Target, osmotically-inducible protein Y: MRTIYGFARLLAVLALFATFQGCTTTQSHESTGQYVDDSVITSKVKAAIVNDMALKGLQINVKTYQGVVQLSGFVNSAANASKAEELARGVQGVTEVHNDLIVKGQ

Starting nanobody, numbered sequentially along the chain: EVQLVESGGGVVQPGGSLRLSCAASGFTVSDLVMYWYRQAAGIERELIASIFTDGDTQYVDSVKGRFTISRDNSENTMYLQMNSLRAEDTGLYYCAAGEPDDDDTVLDEDDFYWGQGTLVTVSS

Predicted structure:
């Protein structure tokens, strides 16, 4: 029930990773970022957030596309925004974190 | 039909050990993310351990180094080895399973499969 989302966006990320060093089999296969791998990364990031005492009650959205994790939503401090990013970066398979969290003024 | 059945709970002294089992049917334990949750009296259920489809594990800080989540694909069973038990570990322990993919803000626990729970009491 959740697979429709990934279909439309494979094209943009494949262009970013068209070349690999080492083996010359640079081919644009679905490659480095199958849906299963991104789903596992998302699950690990979400679980890491829930396991963190400072973050577990916050409304943080996590999306992963070919190893790039986007964080969005609201946090209550800049320190917690940075902590969420650090947790996401610590998950195996994450190549980049886009931290779009908004720190509420309260 | 998916079912999760916990076993192994009981009464144990502080410093003791227990191993909980979660026998799964209706799916293969390596195809879903599997979890252990704990619920102490008067407190909401809390996630304490996760094992992901690739075998990686995560733990809440309060159990890290004492509890080990694992699975045995040949028995289609997940385990929680609990060592160095403390009184604050007393509670009802649930296993759960869910799909890896999710765009929600938190783990989508309403879509998980849940067991009935097994009681662990750590007391003298």
């Amino acid at each position: 029930m959740r697979t429709i989302y990934g279909f439309a966006r494979l094209l943009a990320v494949l262009a970013l990773f068209a070349t690999f060093q080492g083996c010359t089999t640079t081919q644009s296969h679905e490659s480095t970022g199958q849906y299963v791998d991104d789903s596992v990364i998302t699950s690990k990031v979400k679980a890491a957030i829930v396991n963190d005492m400072a973050l577990k009650g916050l409304q943080i959205n996590v999306k992963t596309y070919q190893g790039v994790v986007q964080l969005s939503g609201f946090v209550n401090s800049a320190a917690n925004a940075s902590k969420a990013e650090e947790l996401a970066r610590g998950v195996q398979g994450v190549t980049e974190v886009h931290n779009d969290l908004i720190v509420k003024g309260q | 039909e998916v079912q999760l059945v916990e076993s192994g709970g009981g009464v144990v002294q502080p410093g003791g050990s227990l191993r909980l089992s979660c026998a799964a049917s209706g799916f293969t334990v390596s195809d879903l993310v599997m979890y252990w949750y704990r619920q102490a009296a008067g407190i909401e259920r809390e996630l304490i351990a996760s094992i992901f489809t690739d075998g990686d594990t995560q733990y809440v800080d309060s159990v890290k180094g004492r509890f080990t989540i694992s699975r045995d694909n040949s028995e289609n069973t997940m385990y929680l080895q609990m060592n160095s038990l403390r009184a604050e570990d007393t509670g009802l322990y649930y296993c759960a399973a869910g799909e890896p993919d999710d765009d929600d803000t938190v783990l989508d626990e309403d879509d998980f499969y849940w067991g009935q729970g097994t009681l662990v009491t750590v007391s003298s």

All structures and binding effects described here are computational predictions that have yet to be tested by experiment.

## Step 1: Gly98 and Asp111

With glutamate in place of Gly98 and leucine in place of Asp111, both in CDR3, the binder was predicted to bind better. Glu98 formed a salt bridge with target Lys46 where glycine had made no stable contact, while position 111 remained unengaged. The bridge plausibly helped, although the substitutions came together and the binder also shifted on the target. This design became the reference.

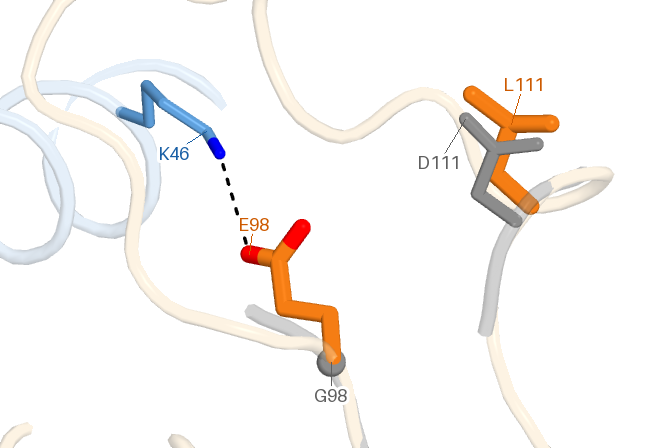
Glu98 and Leu111 with target Lys46, the earlier binder superposed on the new pose (old side chains gray, new ones orange, target residues blue). These views use one predicted model apiece and draw its polar contacts as dashes; the discussion ignores those that don't recur across predictions.

## Step 2: Phe52 and Asp101

Tyrosine in place of Phe52 (CDR2) and serine in place of Asp101 (CDR3) lowered predicted affinity. Phenylalanine had rested against target Ser43, Lys44 and Ala47. Tyrosine lost Ala47, and binder Gln58 lost its hydrogen bonds to the target backbone, perhaps because the added hydroxyl displaced the ring. Position 101 stayed peripheral.

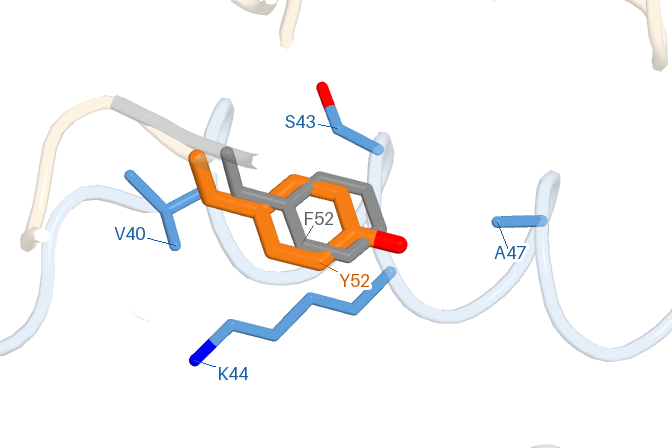
Tyrosine in place of Phe52, with target Val40, Ser43, Lys44 and Ala47.

## Step 3: Phe52 and Asp102

Isoleucine in place of Phe52 and glycine in place of Asp102 were predicted to be very damaging. No reliable complex emerged. In the reference, the Asp102 backbone had hydrogen-bonded to target Thr42 and Thr64. Glycine may have loosened this part of CDR3, but losing the ring at 52 could also account for the result.

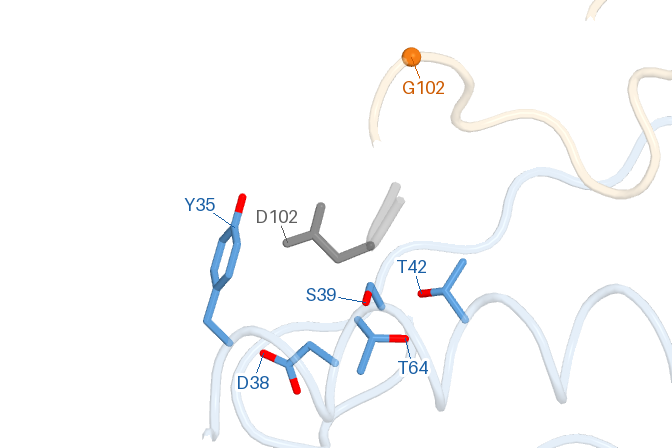
Glycine in place of Asp102, superposed on the reference pose, with target Asp38, Ser39, Thr42 and Thr64.

## Step 4: Thr105

Serine in place of Thr105 in CDR3 ranked better and was carried into the reference. Both residues only grazed target Lys46, Ile60 and Asn61. Binder Leu47 and Leu107 gained contacts with target Asn51 and Gly57, respectively, while binder Asp104 lost a backbone hydrogen bond to Asn61. Removing the methyl group may have let the loop settle differently.

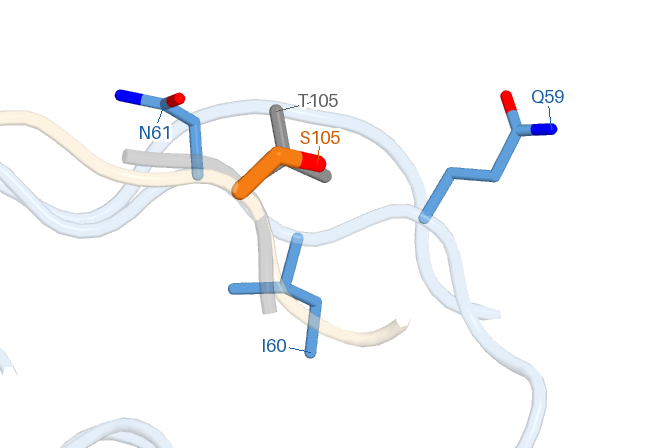
Serine in place of Thr105, with target Gln59, Ile60 and Asn61.

## Step 5: Asp108

Asparagine in place of Asp108 in CDR3 was predicted to be tolerated, with essentially no change in rank. Aspartate had lacked a stable partner, whereas the amide hydrogen-bonded to target Lys46. That bond brought no evident benefit, and the substitution was not kept.

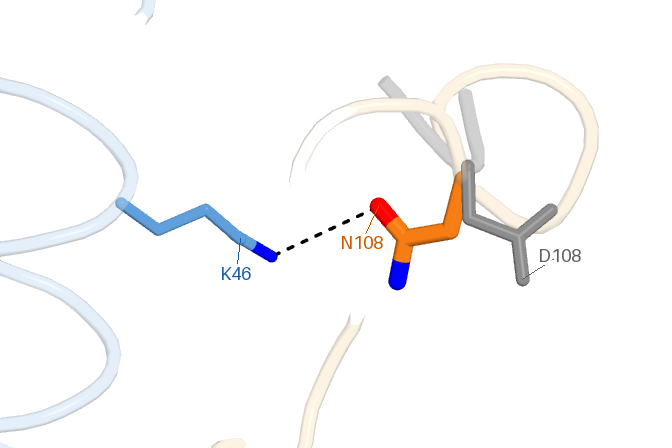
Asparagine in place of Asp108, with target Lys46.

## Step 6: Phe52

Serine in place of Phe52 was predicted to weaken binding greatly. The binder could no longer be placed with confidence. Because this substitution stood alone, it implicated the ring directly: a small polar side chain probably could not cover the target helix at Ser43, Lys44 and Ala47.

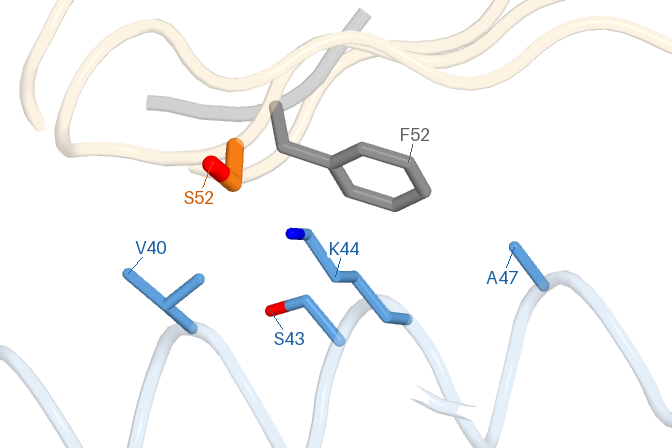
Serine in place of Phe52, with target Val40, Ser43, Lys44 and Ala47.

## Step 7: Pro100 and Phe112

A CDR3 variant with threonine in place of Pro100 and aspartate in place of Phe112 ranked worse. Position 100 still brushed target Ser39 and Ser43, and position 112 lost a marginal contact with target Lys46. These small differences did not explain the decline, which might reflect altered loop shape.

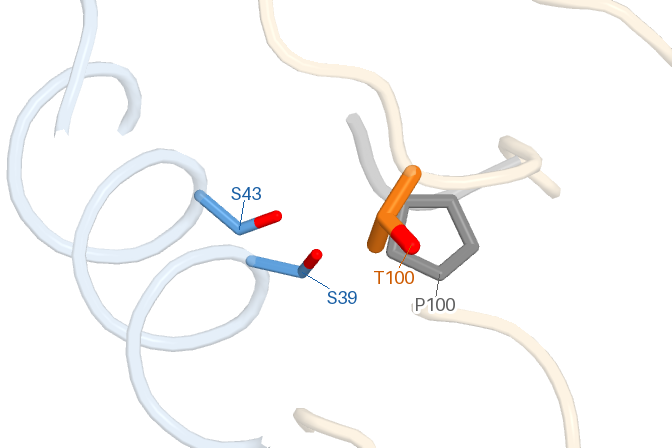
Threonine in place of Pro100, with target Ser39 and Ser43.

## Step 8: Val33 and Ser105

With histidine in place of Val33 (CDR1) and leucine in place of Ser105, predicted affinity was much lower. Histidine kept valine's contact with target Ser43, added a hydrogen bond to it and reached Val40. Leucine lay against target Asn61, which serine had only skimmed. The added contacts did not account for the loss, though either larger side chain may have fitted poorly.

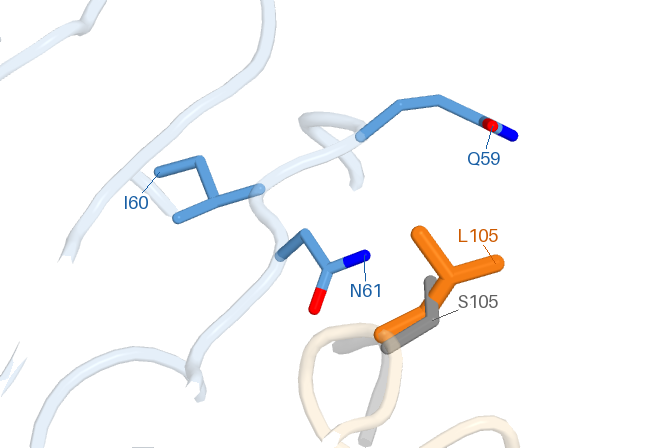
Leucine in place of Ser105, with target Gln59, Ile60 and Asn61.

## Step 9: Phe52 and Asp103

Histidine in place of Phe52 and asparagine in place of Asp103 gave a design predicted to bind worse. Histidine hydrogen-bonded to target Ser43 but, like tyrosine, lost Ala47, and binder Gln58 lost its bond to target Ala48. In CDR3, position 103 kept its contacts with target Asn61 and Lys63, making the more polar ring the likelier cause.

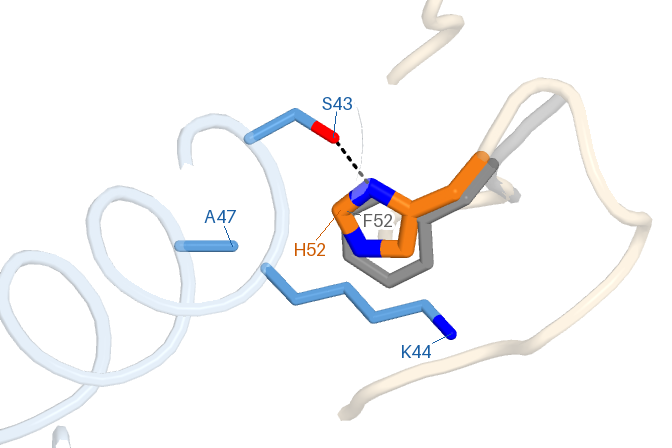
Histidine in place of Phe52, with target Ser43, Lys44 and Ala47.

## Step 10: Val106

Glutamate in place of Val106 in CDR3 was predicted to be highly damaging. Valine had nestled among target Lys46, Ile49, Val50 and Ile60 and paired with the Ile60 backbone. Glutamate made only glancing contacts and lost that pairing. This largely hydrophobic patch probably disfavored a carboxylate, despite the nearby lysine.

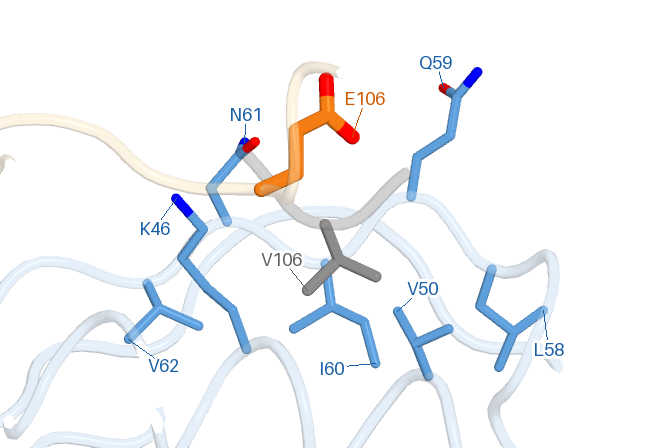
Glutamate in place of Val106, with target Lys46, Val50 and Leu58 through Val62.

## Step 11: Val33 and Tyr35

Serine in place of Val33 and glutamate in place of Tyr35, both in CDR1, ranked far worse. Packing against target Ser43 dwindled at position 33, and position 35 lost its light contact with target Lys46. The new acid formed no salt bridge, so the pair apparently gave up nonpolar bulk without compensation.

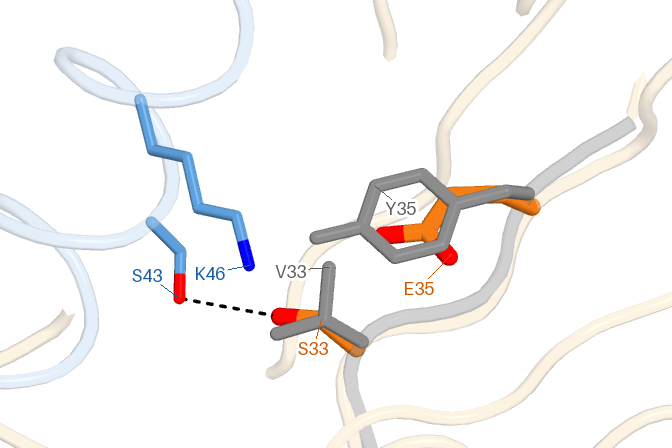
Serine in place of Val33 and glutamate in place of Tyr35, with target Ser43 and Lys46.

## Step 12: Tyr35 and Thr53

Phenylalanine in place of Tyr35 and isoleucine in place of Thr53 (CDR2) were predicted to weaken binding. Isoleucine packed against target Val36 and Val40, where threonine had just reached Val40, while phenylalanine lost tyrosine's slight contact with target Lys46. Each substitution removed a hydroxyl, but their effects could not be separated.

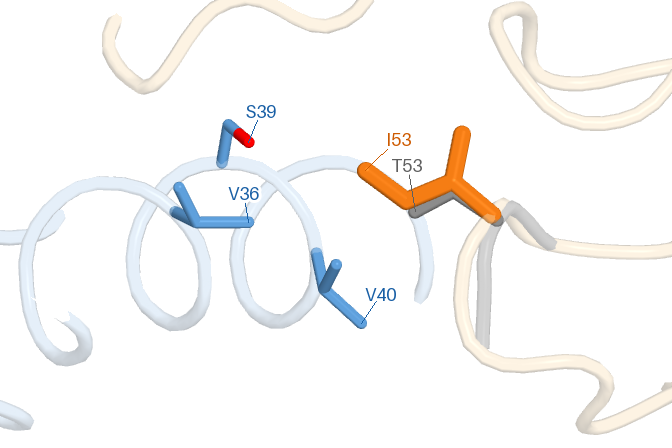
Isoleucine in place of Thr53, with target Val36, Ser39 and Val40.

## Step 13: Glu98 and Pro100

Alanine in place of both Glu98 and Pro100 sharply lowered predicted affinity. Ala100 sat more closely against target Ser39, but the salt bridge from position 98 to target Lys46 vanished. Binder Asp102 and Asp103 also lost hydrogen bonds to the target. This supported a role for the bridge, although removing proline may have unsettled the loop too.

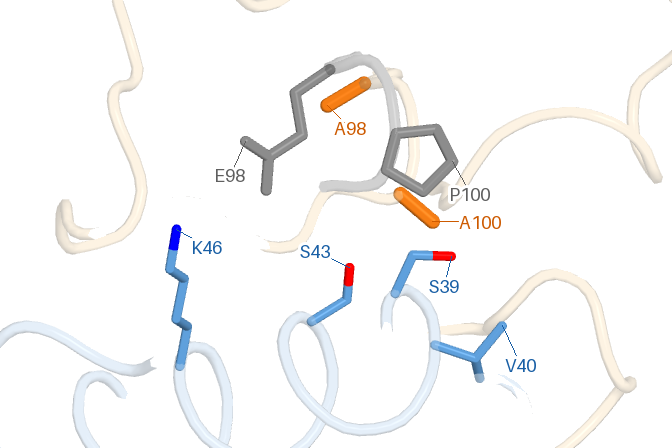
Alanine in place of Glu98 and Pro100, with target Ser39, Val40, Ser43 and Lys46.

## Step 14: Phe52 and Asp104

With lysine in place of Phe52 and glutamine in place of Asp104, the design was predicted to bind far worse. Its placement was too uncertain to assign contacts. In CDR3, Asp104 had formed a salt bridge with target Lys46 and paired with the Val62 backbone. Both neutralizing it and exchanging the ring for a positive charge near target Lys44 were plausible liabilities.

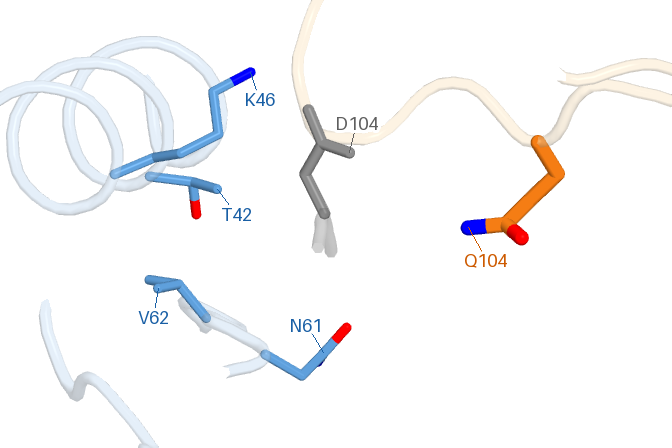
Glutamine in place of Asp104, superposed on the reference pose, with target Thr42, Lys46, Asn61 and Val62.

## Step 15: Val33

Asparagine in place of Val33 ranked worse. A hydrogen bond to target Ser43 replaced valine's packing against that residue. Together with the histidine and serine variants, this suggested that a compact nonpolar side chain suited the site, perhaps because polar groups must shed water to enter it.

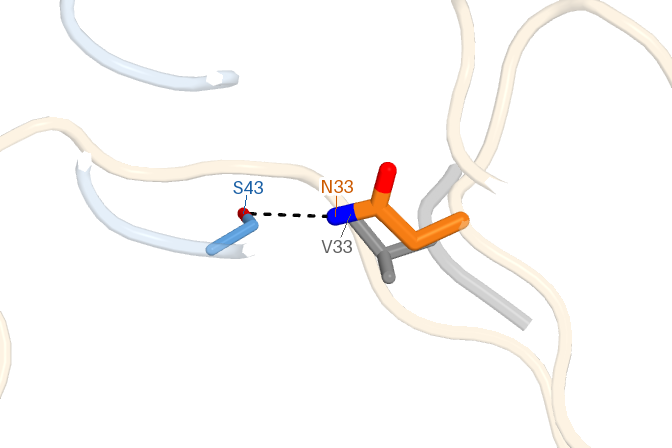
Asparagine in place of Val33, with target Ser43.

## Step 16: Ser50 and Glu98

Glutamine in place of Ser50 (CDR2) and arginine in place of Glu98 were predicted to weaken binding severely. No dependable binding geometry was found. Arginine may have repelled target Lys46, glutamate's former partner, and glutamine may have crowded target Ala47, which serine had lightly touched.

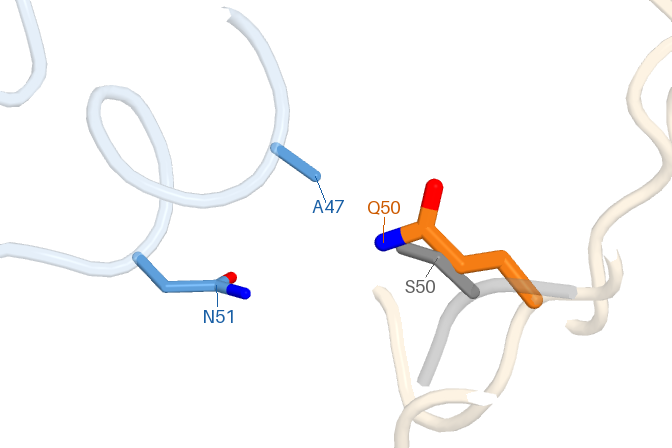
Glutamine in place of Ser50, with target Ala47 and Asn51.

## Step 17: Leu32 and Asp108

Tyrosine in place of Leu32 (CDR1) and asparagine in place of Asp108 were predicted to be strongly advantageous, and both entered the reference. Asn108 again hydrogen-bonded to target Lys46, and the binder's Ser105 backbone gained a bond to target Asn61. Asn108 alone had been neutral in step 5, so Tyr32 appeared to matter, by itself or in combination. Neither residue at 32 made a stable target contact, leaving the mechanism unexplained.

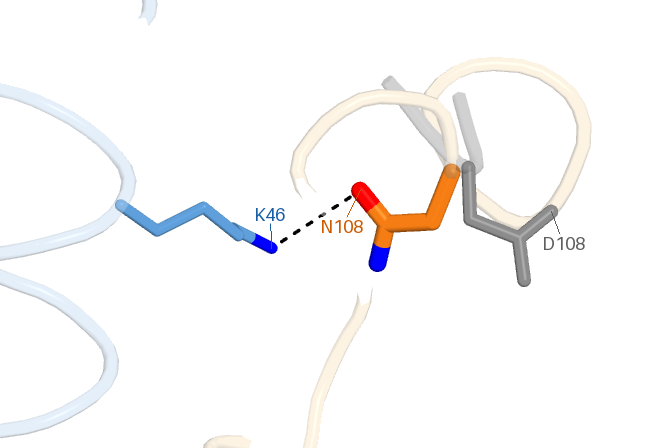
Asparagine in place of Asp108, shown with target Lys46.

## Step 18: Gln58 and Val106

Aspartate in place of Gln58 (CDR2) and isoleucine in place of Val106 ranked far worse. The binder shifted, and position 58 traded hydrogen bonds to the backbone of target Lys44 and Ala48 for one to Asn51. Isoleucine kept the backbone pairing with target Ile60 but lost valine's packing. Aspartate's inability to donate side-chain hydrogen bonds and isoleucine's extra bulk may each have contributed.

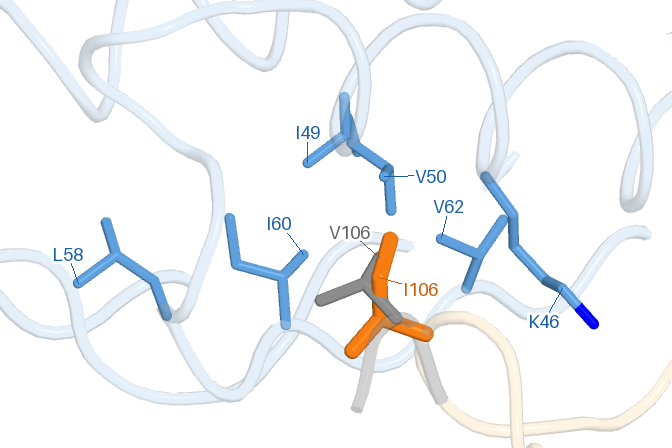
Isoleucine in place of Val106, with target Lys46, Ile49, Val50, Leu58, Ile60 and Val62.

## Final design and target preferences

The best design came from step 17. It carried Tyr32, Glu98, Ser105, Asn108 and Leu111, had a confidently modelled interface and was predicted to bind far better than the starting nanobody.

Final sequence: EVQLVESGGGVVQPGGSLRLSCAASGFTVSDYVMYWYRQAAGIERELIASIFTDGDTQYVDSVKGRFTISRDNSENTMYLQMNSLRAEDTGLYYCAAEEPDDDDSVLNEDLFYWGQGTLVTVSS

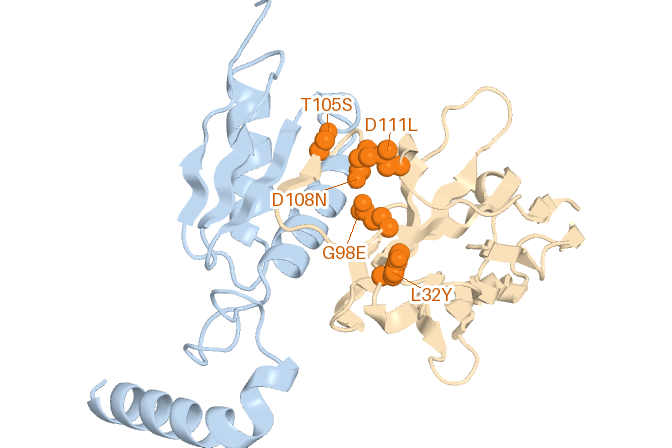
The final complex, with the target pale blue, the binder pale orange and side chains differing from the start as orange spheres.

Along the target helix, the predictions favored a binder with a nonpolar aromatic ring at 52, a compact hydrophobic residue at 33 and a glutamine at 58 that reached the target backbone. Acidic binder residues met the target's lysines, with Asp54 and Asp56 at Lys44, and Glu98 and Asp104 at Lys46. The CDR3 backbone at 102, 104 and 106 paired with the target strand at Thr64, Val62 and Ile60, while binder Val106 filled the adjoining hydrophobic patch. A small serine at 105 was also favored, as was Tyr32 together with Asn108.

The predictions disfavored replacing Phe52, placing a polar residue at 33 or a charge at 106, and variants that removed the acid at 98 or 104, although those always carried a second substitution. An added hydrogen bond or packing contact was not by itself a reliable sign of higher predicted affinity.